Researcher: What is the target?

Modeller: It is the ribosomal processing cysteine protease Prp from an unclassified Candidatus Arthromitus, possibly just one domain. The binder is a nanobody, and its site spans several strands, neighbouring loops and part of a helix. All structures and binding effects here are computed, not measured.

Researcher: The target sequence is: MINVELIYNEDKLFGFKVYGHSGYDVSGRDIVCAAVSSVTQSVIVGLDKVICNKFYLRIDNKKPLIHVDVSNYNEEDMEKAQILLQTFKYTLKELVDEYKDYVKIEMKEDKKDEI

The starting nanobody, numbered sequentially like the target, is: QVQLQESGGGLVQPGGSLRLSCSASGSDVVIVAMGWYRQALGKQRELVANIIGGRSTNYIDSVKGRFTISRDNAKNMVYLQMNSLKPEDTAVYFCNAIPGYNSATGRNYEYWGQGTQVTVSS

Predicted structure:
């Protein structure tokens, strides 16, 4: 199962975590894993090349895990990031609808006033 | 340039507590994450805990419930409260600060402190 956590506060997305294995097929033939990876990399490229590299990224190839956080973006860049992050959310929802046993999405609220 | 200075390391008995501090000084570079790594003798450096965006905390499993990371953004400080210390927590602890992503390496840009020794003796 590939797990996607979308991190939000109010109506804005501040980042995501993608981790786990789909279990759809073996490594190298897993079209579900490839689809999620491509969509995820597209967002990272957009954040870096189109918006601003002042974001957090962690990649752990063993778990596997990809963790992205844009909460330090200024207001202007945050609005641009919402286009990419909302597109990411809805694109992954389509994958979940097609591959329900292999991908799931969870919304995680970022409770800043409790830190 | 950002310069990081750790303090608060030392020798403590098992079950004891220490509080590590790290100050960041230098340019006006925005820091998107700060954290603590540790390196035991003969081992690779490992993440212990970090704070991302001044609020989101992450811990490795072996320290959850015992260690607490916190950040004072106004003072550019990060802290690691270490409780219920065990001999396996013995290591040099390094402060880490991340100003952003580096696509040329596929990794974050990183600043590191010099490290502070924590020794938990039985």

In the binder's CDR1, Val32 rests against target Lys54, Tyr56 and Asn72. What does Val32→Leu do?

Modeller: It underperforms in silico, with no reliable placement on the target. Leucine branches farther from the backbone than valine, which may fit this spot poorly.

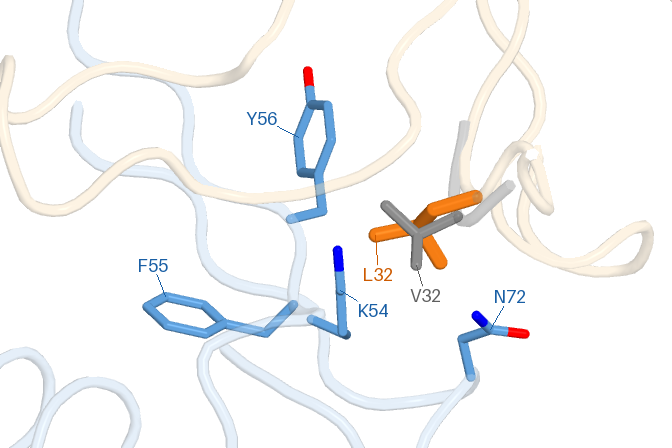
Val32→Leu beside target Lys54, Phe55, Tyr56 and Asn72, with the old side chain gray, the new one orange and target residues blue. Each close-up shows one of several predicted models, with close polar atoms joined by dashes; some don't hold up in repeat predictions, and the text doesn't count them.

Researcher: Asn108 in CDR3 hydrogen-bonds to the backbone of target Leu57. What about Asn108→His?

Modeller: That is expected to hurt, and the docking becomes uncertain. A bulkier ring may be unable to reproduce the amide's bond.

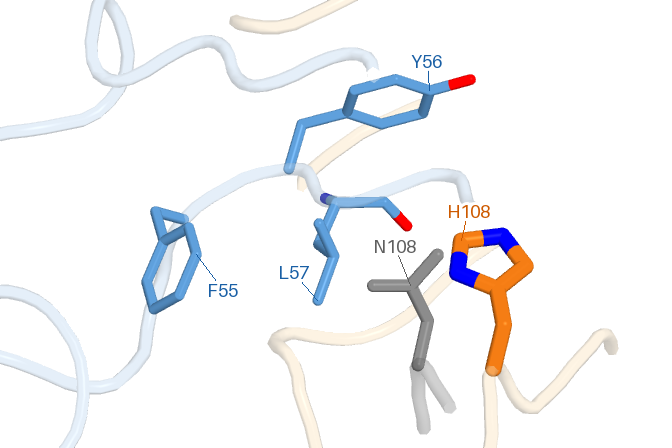
Asn108→His with target Phe55, Tyr56 and Leu57.

Researcher: Pro99 in CDR3 grazes target Lys54. And Pro99→Asp?

Modeller: The mutant is level by the score and is not kept. Aspartate forms a salt bridge with Lys54, but water may compete away the benefit.

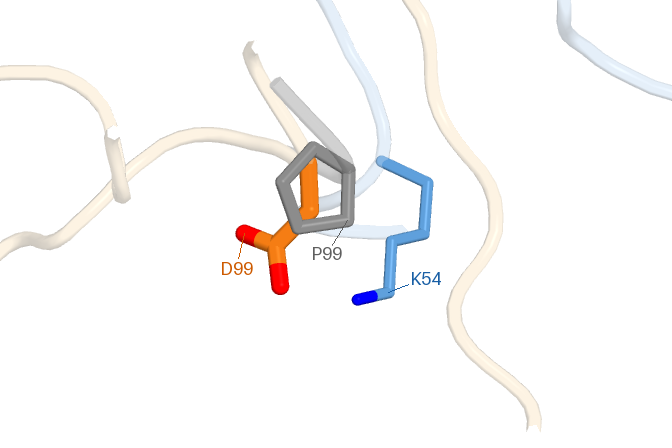
Pro99→Asp with target Lys54.

Researcher: Back at Val32, against target Lys54, Tyr56 and Asn72, how does Val32→Asp fare?

Modeller: It is predicted to bind more weakly, and no dependable complex emerges. Despite the nearby lysine, a charge probably suits this spot less than a nonpolar group does.

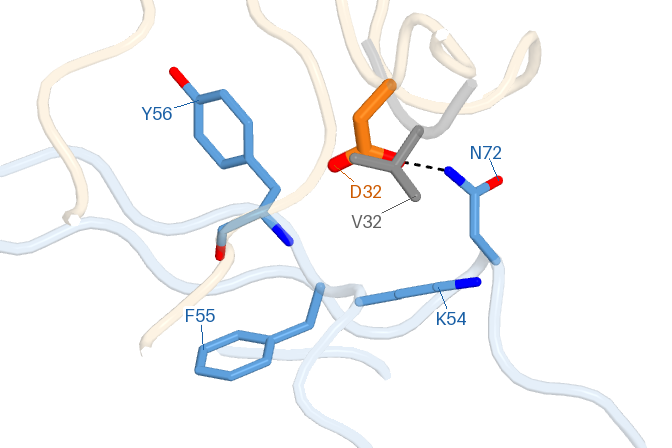
Val32→Asp with target Lys54, Phe55, Tyr56 and Asn72.

Researcher: And Val32→Ile, at the same contacts?

Modeller: This outperforms in silico and becomes the parent sequence. Isoleucine keeps those contacts and adds target Phe55, probably because it extends valine's reach while preserving the branch near the backbone. Elsewhere, binder Leu47 meets target Arg58, and binder Ser56 hydrogen-bonds to target Asp69.

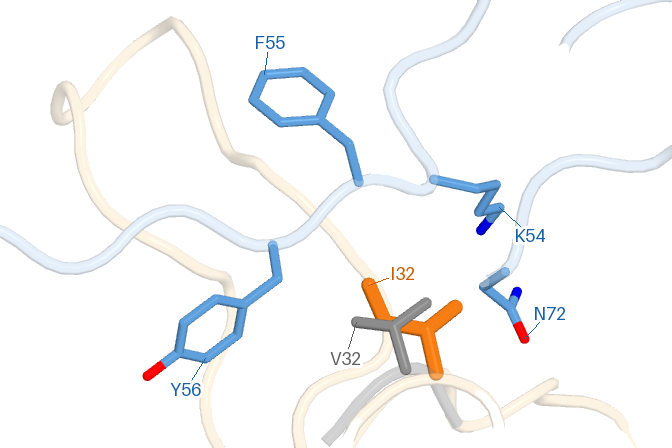
Val32→Ile with target Lys54, Phe55, Tyr56 and Asn72.

Researcher: Ile32 now touches those target residues, Ile52 in CDR2 lies against target Tyr56 and Asp69, and Gly100 in CDR3 skims target Asn53, Lys54 and Phe55. What of Ile32→Val/Ile52→Phe/Gly100→Ala?

Modeller: It is far inferior by the score, with no trustworthy binding arrangement. Reverting position 32 gives up an earlier gain and phenylalanine may crowd Tyr56, but the effects cannot be separated.

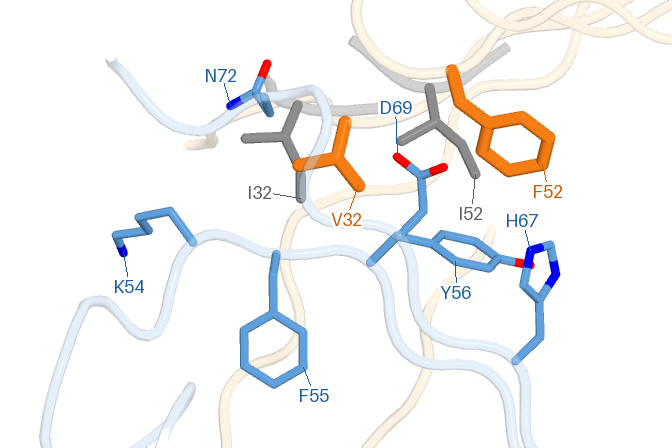
Ile32→Val/Ile52→Phe with target residues including Phe55, Tyr56, Asp69 and Asn72.

Researcher: Ser103 in CDR3 lightly touches target Asp48 in the helix. What follows from Ser103→Tyr?

Modeller: The change is expected to hurt badly, leaving the binder's position unresolved. There may be no room for a ring so near the helix.

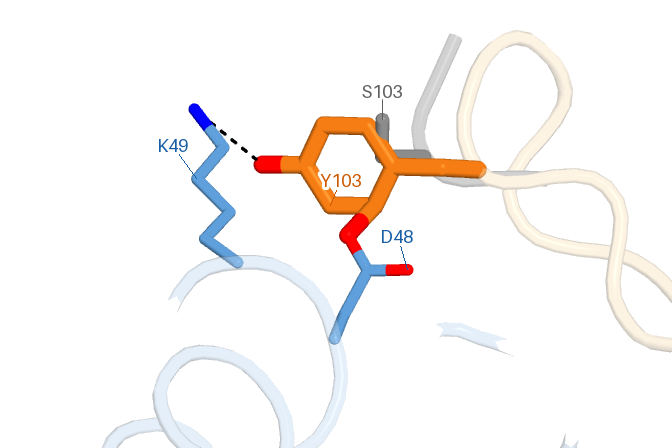
Ser103→Tyr with target Asp48 and Lys49.

Researcher: Ile98 in CDR3 leans on target Tyr56. How about Ile98→Val?

Modeller: Tighter binding is predicted, and the parent sequence now carries both Ile32 and Val98. Valine still touches Tyr56, so the contacts do not explain the gain, though a smaller group may let the ring sit more comfortably.

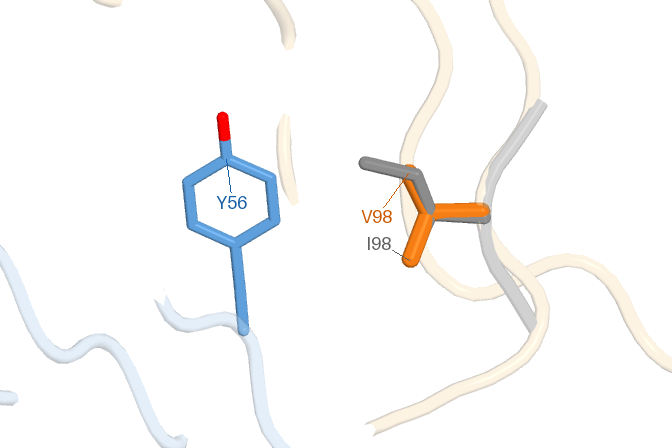
Ile98→Val with target Tyr56.

Researcher: Tyr101 in CDR3 sits against target Asp48, Phe55 and Leu57, while its backbone hydrogen-bonds to target Asn53. What does Tyr101→Ala do?

Modeller: It underperforms in silico. Alanine keeps the backbone bonding, adds a backbone bond to Phe55, and still touches Phe55 and Leu57. It loses Asp48, which binder Ser103 engages instead, apparently without making up for the missing tyrosine.

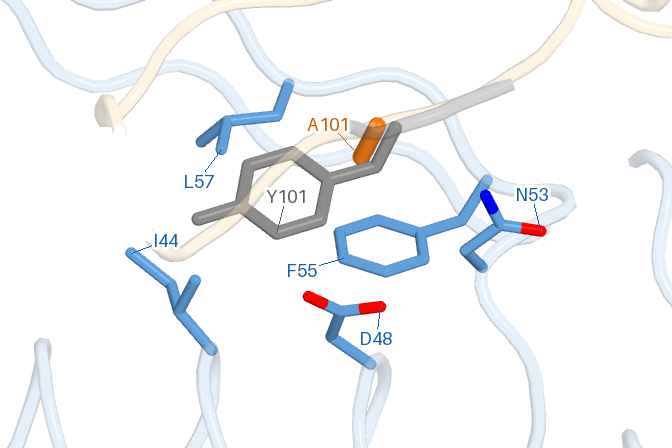
Tyr101→Ala with target Ile44, Asp48, Asn53, Phe55 and Leu57.

Researcher: Consider Ile52→Phe/Thr57→Ala/Gly100→Ala. Ile52 contacts target Tyr56 and Asp69, Thr57 in CDR2 brushes target Lys112, and Gly100 brushes target Asn53 and Phe55.

Modeller: Much weaker binding is predicted, with no settled placement. Ile52→Phe and Gly100→Ala also appear in the earlier triple mutant, so both are suspects, but neither is isolated.

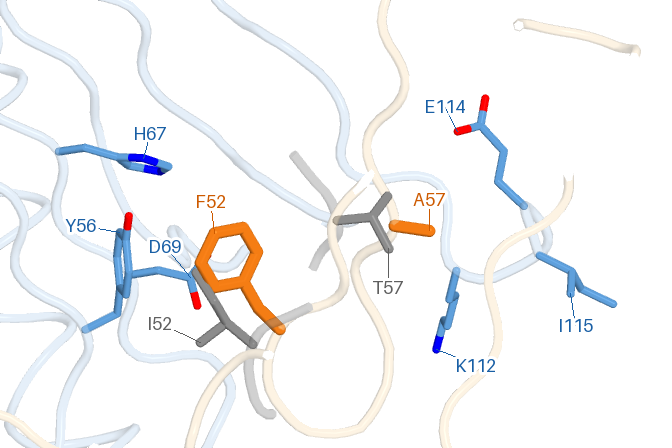
Ile52→Phe/Thr57→Ala with target residues including Tyr56, Asp69 and Lys112.

Researcher: Returning to Tyr101, against target Asp48, Phe55 and Leu57, what about Tyr101→Phe?

Modeller: It underperforms severely in silico, and its docking is unreliable. Only the hydroxyl is removed, so that group may matter beside the acidic Asp48. The contacts do not explain why alanine is tolerated better.

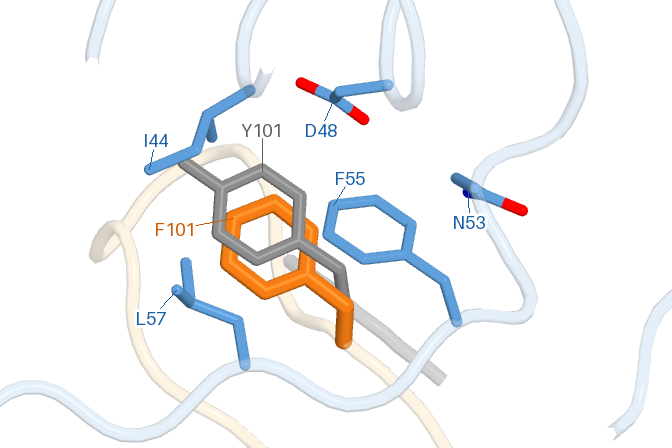
Tyr101→Phe with target Ile44, Asp48, Asn53, Phe55 and Leu57.

Researcher: Asn58 in CDR2 hydrogen-bonds to target Lys17. And Asn58→Asp?

Modeller: Predicted binding is about the same, so the parent sequence stands. Aspartate makes salt bridges with target Lys17 and Arg58, but the cost of stripping water from the charges may offset them.

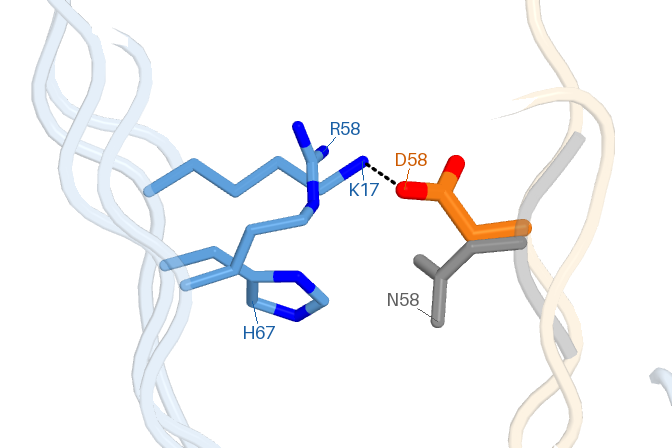
Asn58→Asp with target Lys17, Arg58 and His67.

Researcher: What of Ile32→Phe/Ile52→Trp/Arg55→Gly? The isoleucines flank target Tyr56, and Arg55 in CDR2 grazes target Phe14, Ser71, Asp110 and Lys112.

Modeller: This mutant is far inferior by the score and has no convincing bound position. The large rings could overfill the space around Tyr56, though losing arginine may contribute too.

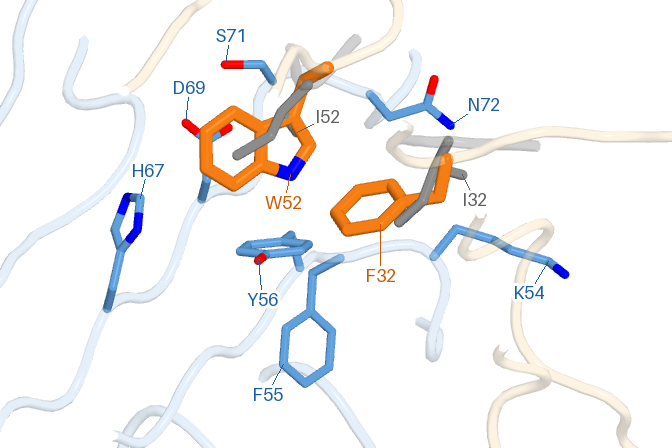
Ile32→Phe/Ile52→Trp laid onto the parent sequence's pose, with target residues including Phe55, Tyr56, Asp69 and Asn72.

Researcher: Gly106 in CDR3 makes glancing contact with target Leu57 and Ile59. How does Gly106→Pro fare?

Modeller: It is expected to hurt greatly, and the complex becomes uncertain. Proline may forbid a backbone turn that glycine allows.

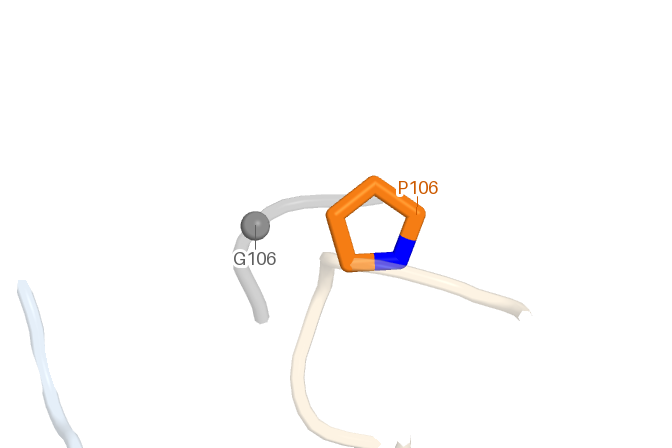
Gly106→Pro, with no target residue close enough to be drawn.

Researcher: Tyr109 in CDR3 just reaches target Asn53. What about Tyr109→Phe?

Modeller: The change is neutral in silico and is left out. Phenylalanine makes the same faint contact, suggesting this hydroxyl contributes little.

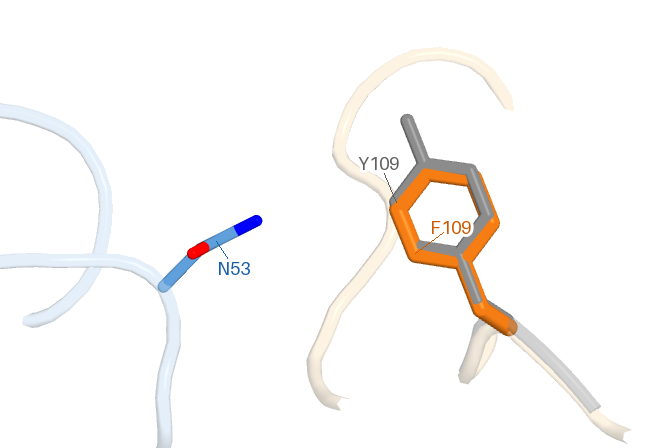
Tyr109→Phe with target Asn53.

Researcher: And Ile32→Val/Tyr101→Phe/Tyr109→Phe? Ile32 touches target Lys54, Phe55, Tyr56 and Asn72, Tyr101 lies by target Asp48, Phe55 and Leu57, and Tyr109 skims target Asn53.

Modeller: It is predicted to bind far more weakly, without a credible placement. Tyr101→Phe does comparable harm alone, so it could be enough to explain this.

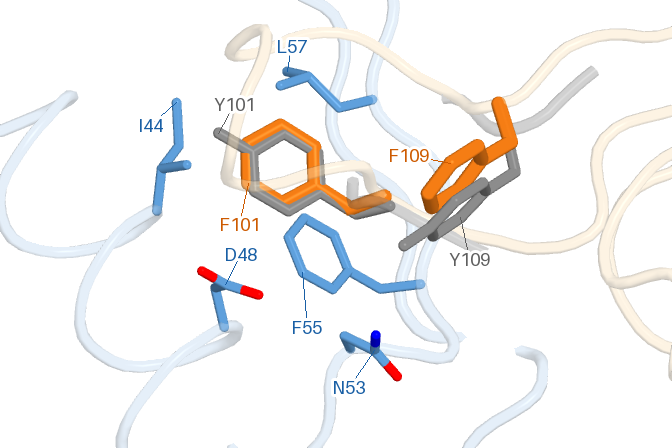
Tyr101→Phe/Tyr109→Phe with target Ile44, Asp48, Asn53, Phe55 and Leu57.

Researcher: What happens with Gly54→Glu/Gly100→Asn/Tyr109→Pro? Gly54 in CDR2 has no lasting target contact, Gly100 brushes target Asn53 and Phe55, and Tyr109 brushes Asn53.

Modeller: It outperforms in silico by a wide margin, and all three changes enter the parent sequence. Asn100 settles against target Asn53 and Lys54, while Glu54 and Pro109 make no persistent contact. Binder Tyr101 now also presses on Asn53, Ser103 hydrogen-bonds to target Asp48, and Asn108 bonds to the backbone of target Phe55, although Ile32 loses Lys54. CDR3 may be better seated, but no single change can take the credit.

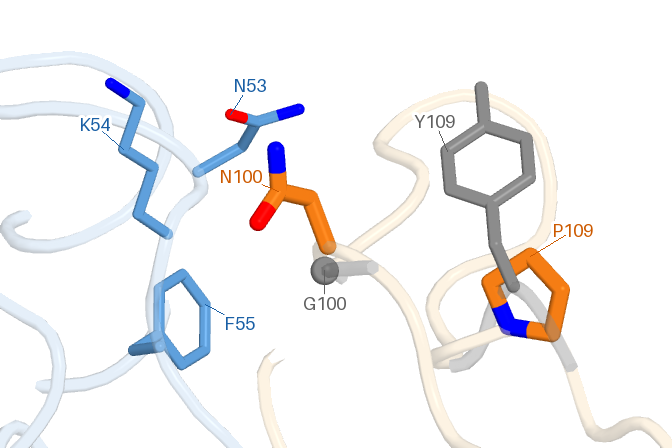
Gly100→Asn/Tyr109→Pro with target Asn53, Lys54 and Phe55.

Researcher: With Tyr101 now against target Asp48, Asn53, Phe55 and Leu57, what does Tyr101→Leu do?

Modeller: The mutant is far inferior by the score, and its position on the target is unclear. Like alanine and phenylalanine, leucine lacks tyrosine's pairing of a ring with a polar tip, which this site seems to prefer.

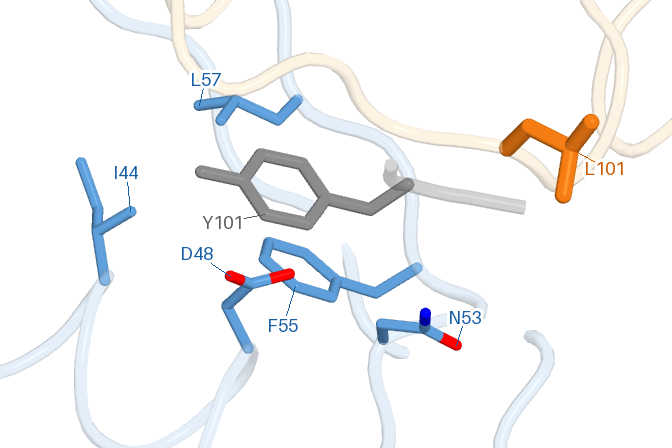
Tyr101→Leu with target Ile44, Asp48, Asn53, Phe55 and Leu57.

Researcher: Arg55 in CDR2 now rests against target Lys112. And Arg55→Pro?

Modeller: That is expected to hurt, so it is not kept. Proline still touches Lys112, so the contacts offer no explanation, though it may strain the loop.

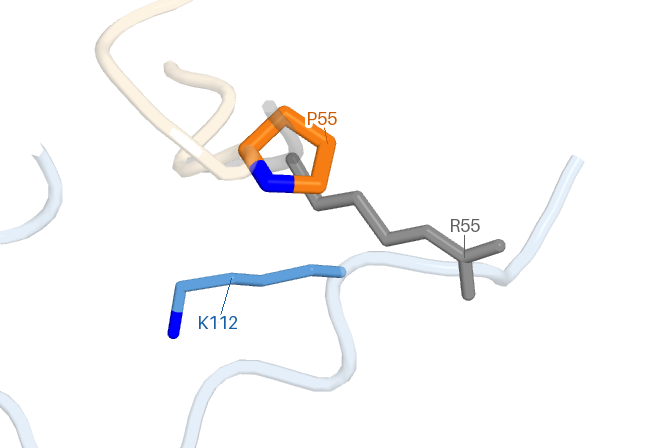
Arg55→Pro with target Lys112.

Researcher: Which design comes out best overall?

Modeller: The one carrying Val32→Ile/Gly54→Glu/Ile98→Val/Gly100→Asn/Tyr109→Pro. It is predicted to bind far more tightly than the start, with a confidently modelled interface.

Its sequence is: QVQLQESGGGLVQPGGSLRLSCSASGSDVVIIAMGWYRQALGKQRELVANIIGERSTNYIDSVKGRFTISRDNAKNMVYLQMNSLKPEDTAVYFCNAVPNYNSATGRNPEYWGQGTQVTVSS

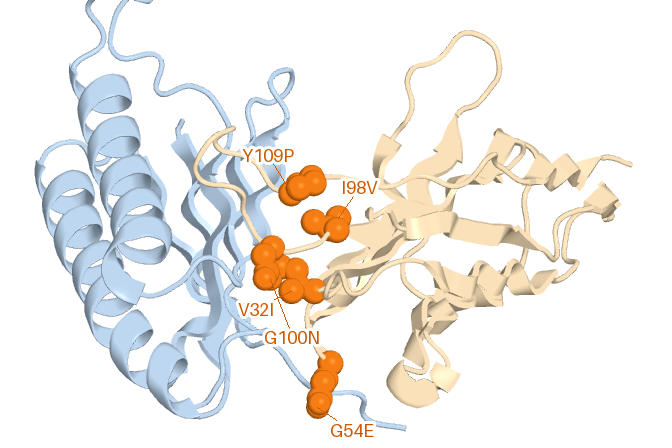
The whole final complex, with the target pale blue, the binder pale orange and side chains that differ from the start as orange spheres.

Researcher: What does this target want from a binder?

Modeller: The predictions favor surrounding target Tyr56 with compact nonpolar side chains, here binder Ile32, Ala33, Ile52 and Val98, plus a hydrogen bond from Asn50. Branching near the backbone seems to suit positions 32 and 98.

In CDR3, they favor tyrosine at 101, lying against target Asp48, Asn53, Phe55 and Leu57. Small polar residues support it, with binder Asn100 against Asn53 and Lys54, Ser103 bonding to Asp48, and Asn108 bonding to the backbone of Phe55 and Leu57. Binder Gln44, Ser56 and Asn58 add hydrogen bonds to target Lys62, Asp69 and Lys17, respectively.

They disfavor replacing binder Tyr101, leucine or aspartate at 32, rings at 103 or 108, and proline at 55 or 106. Aromatics at 32 and 52 are suspect, though seen only alongside other changes. New salt bridges from binder positions 58 and 99 bring no predicted gain, so shape and backbone hydrogen bonds appear to matter more than added charge.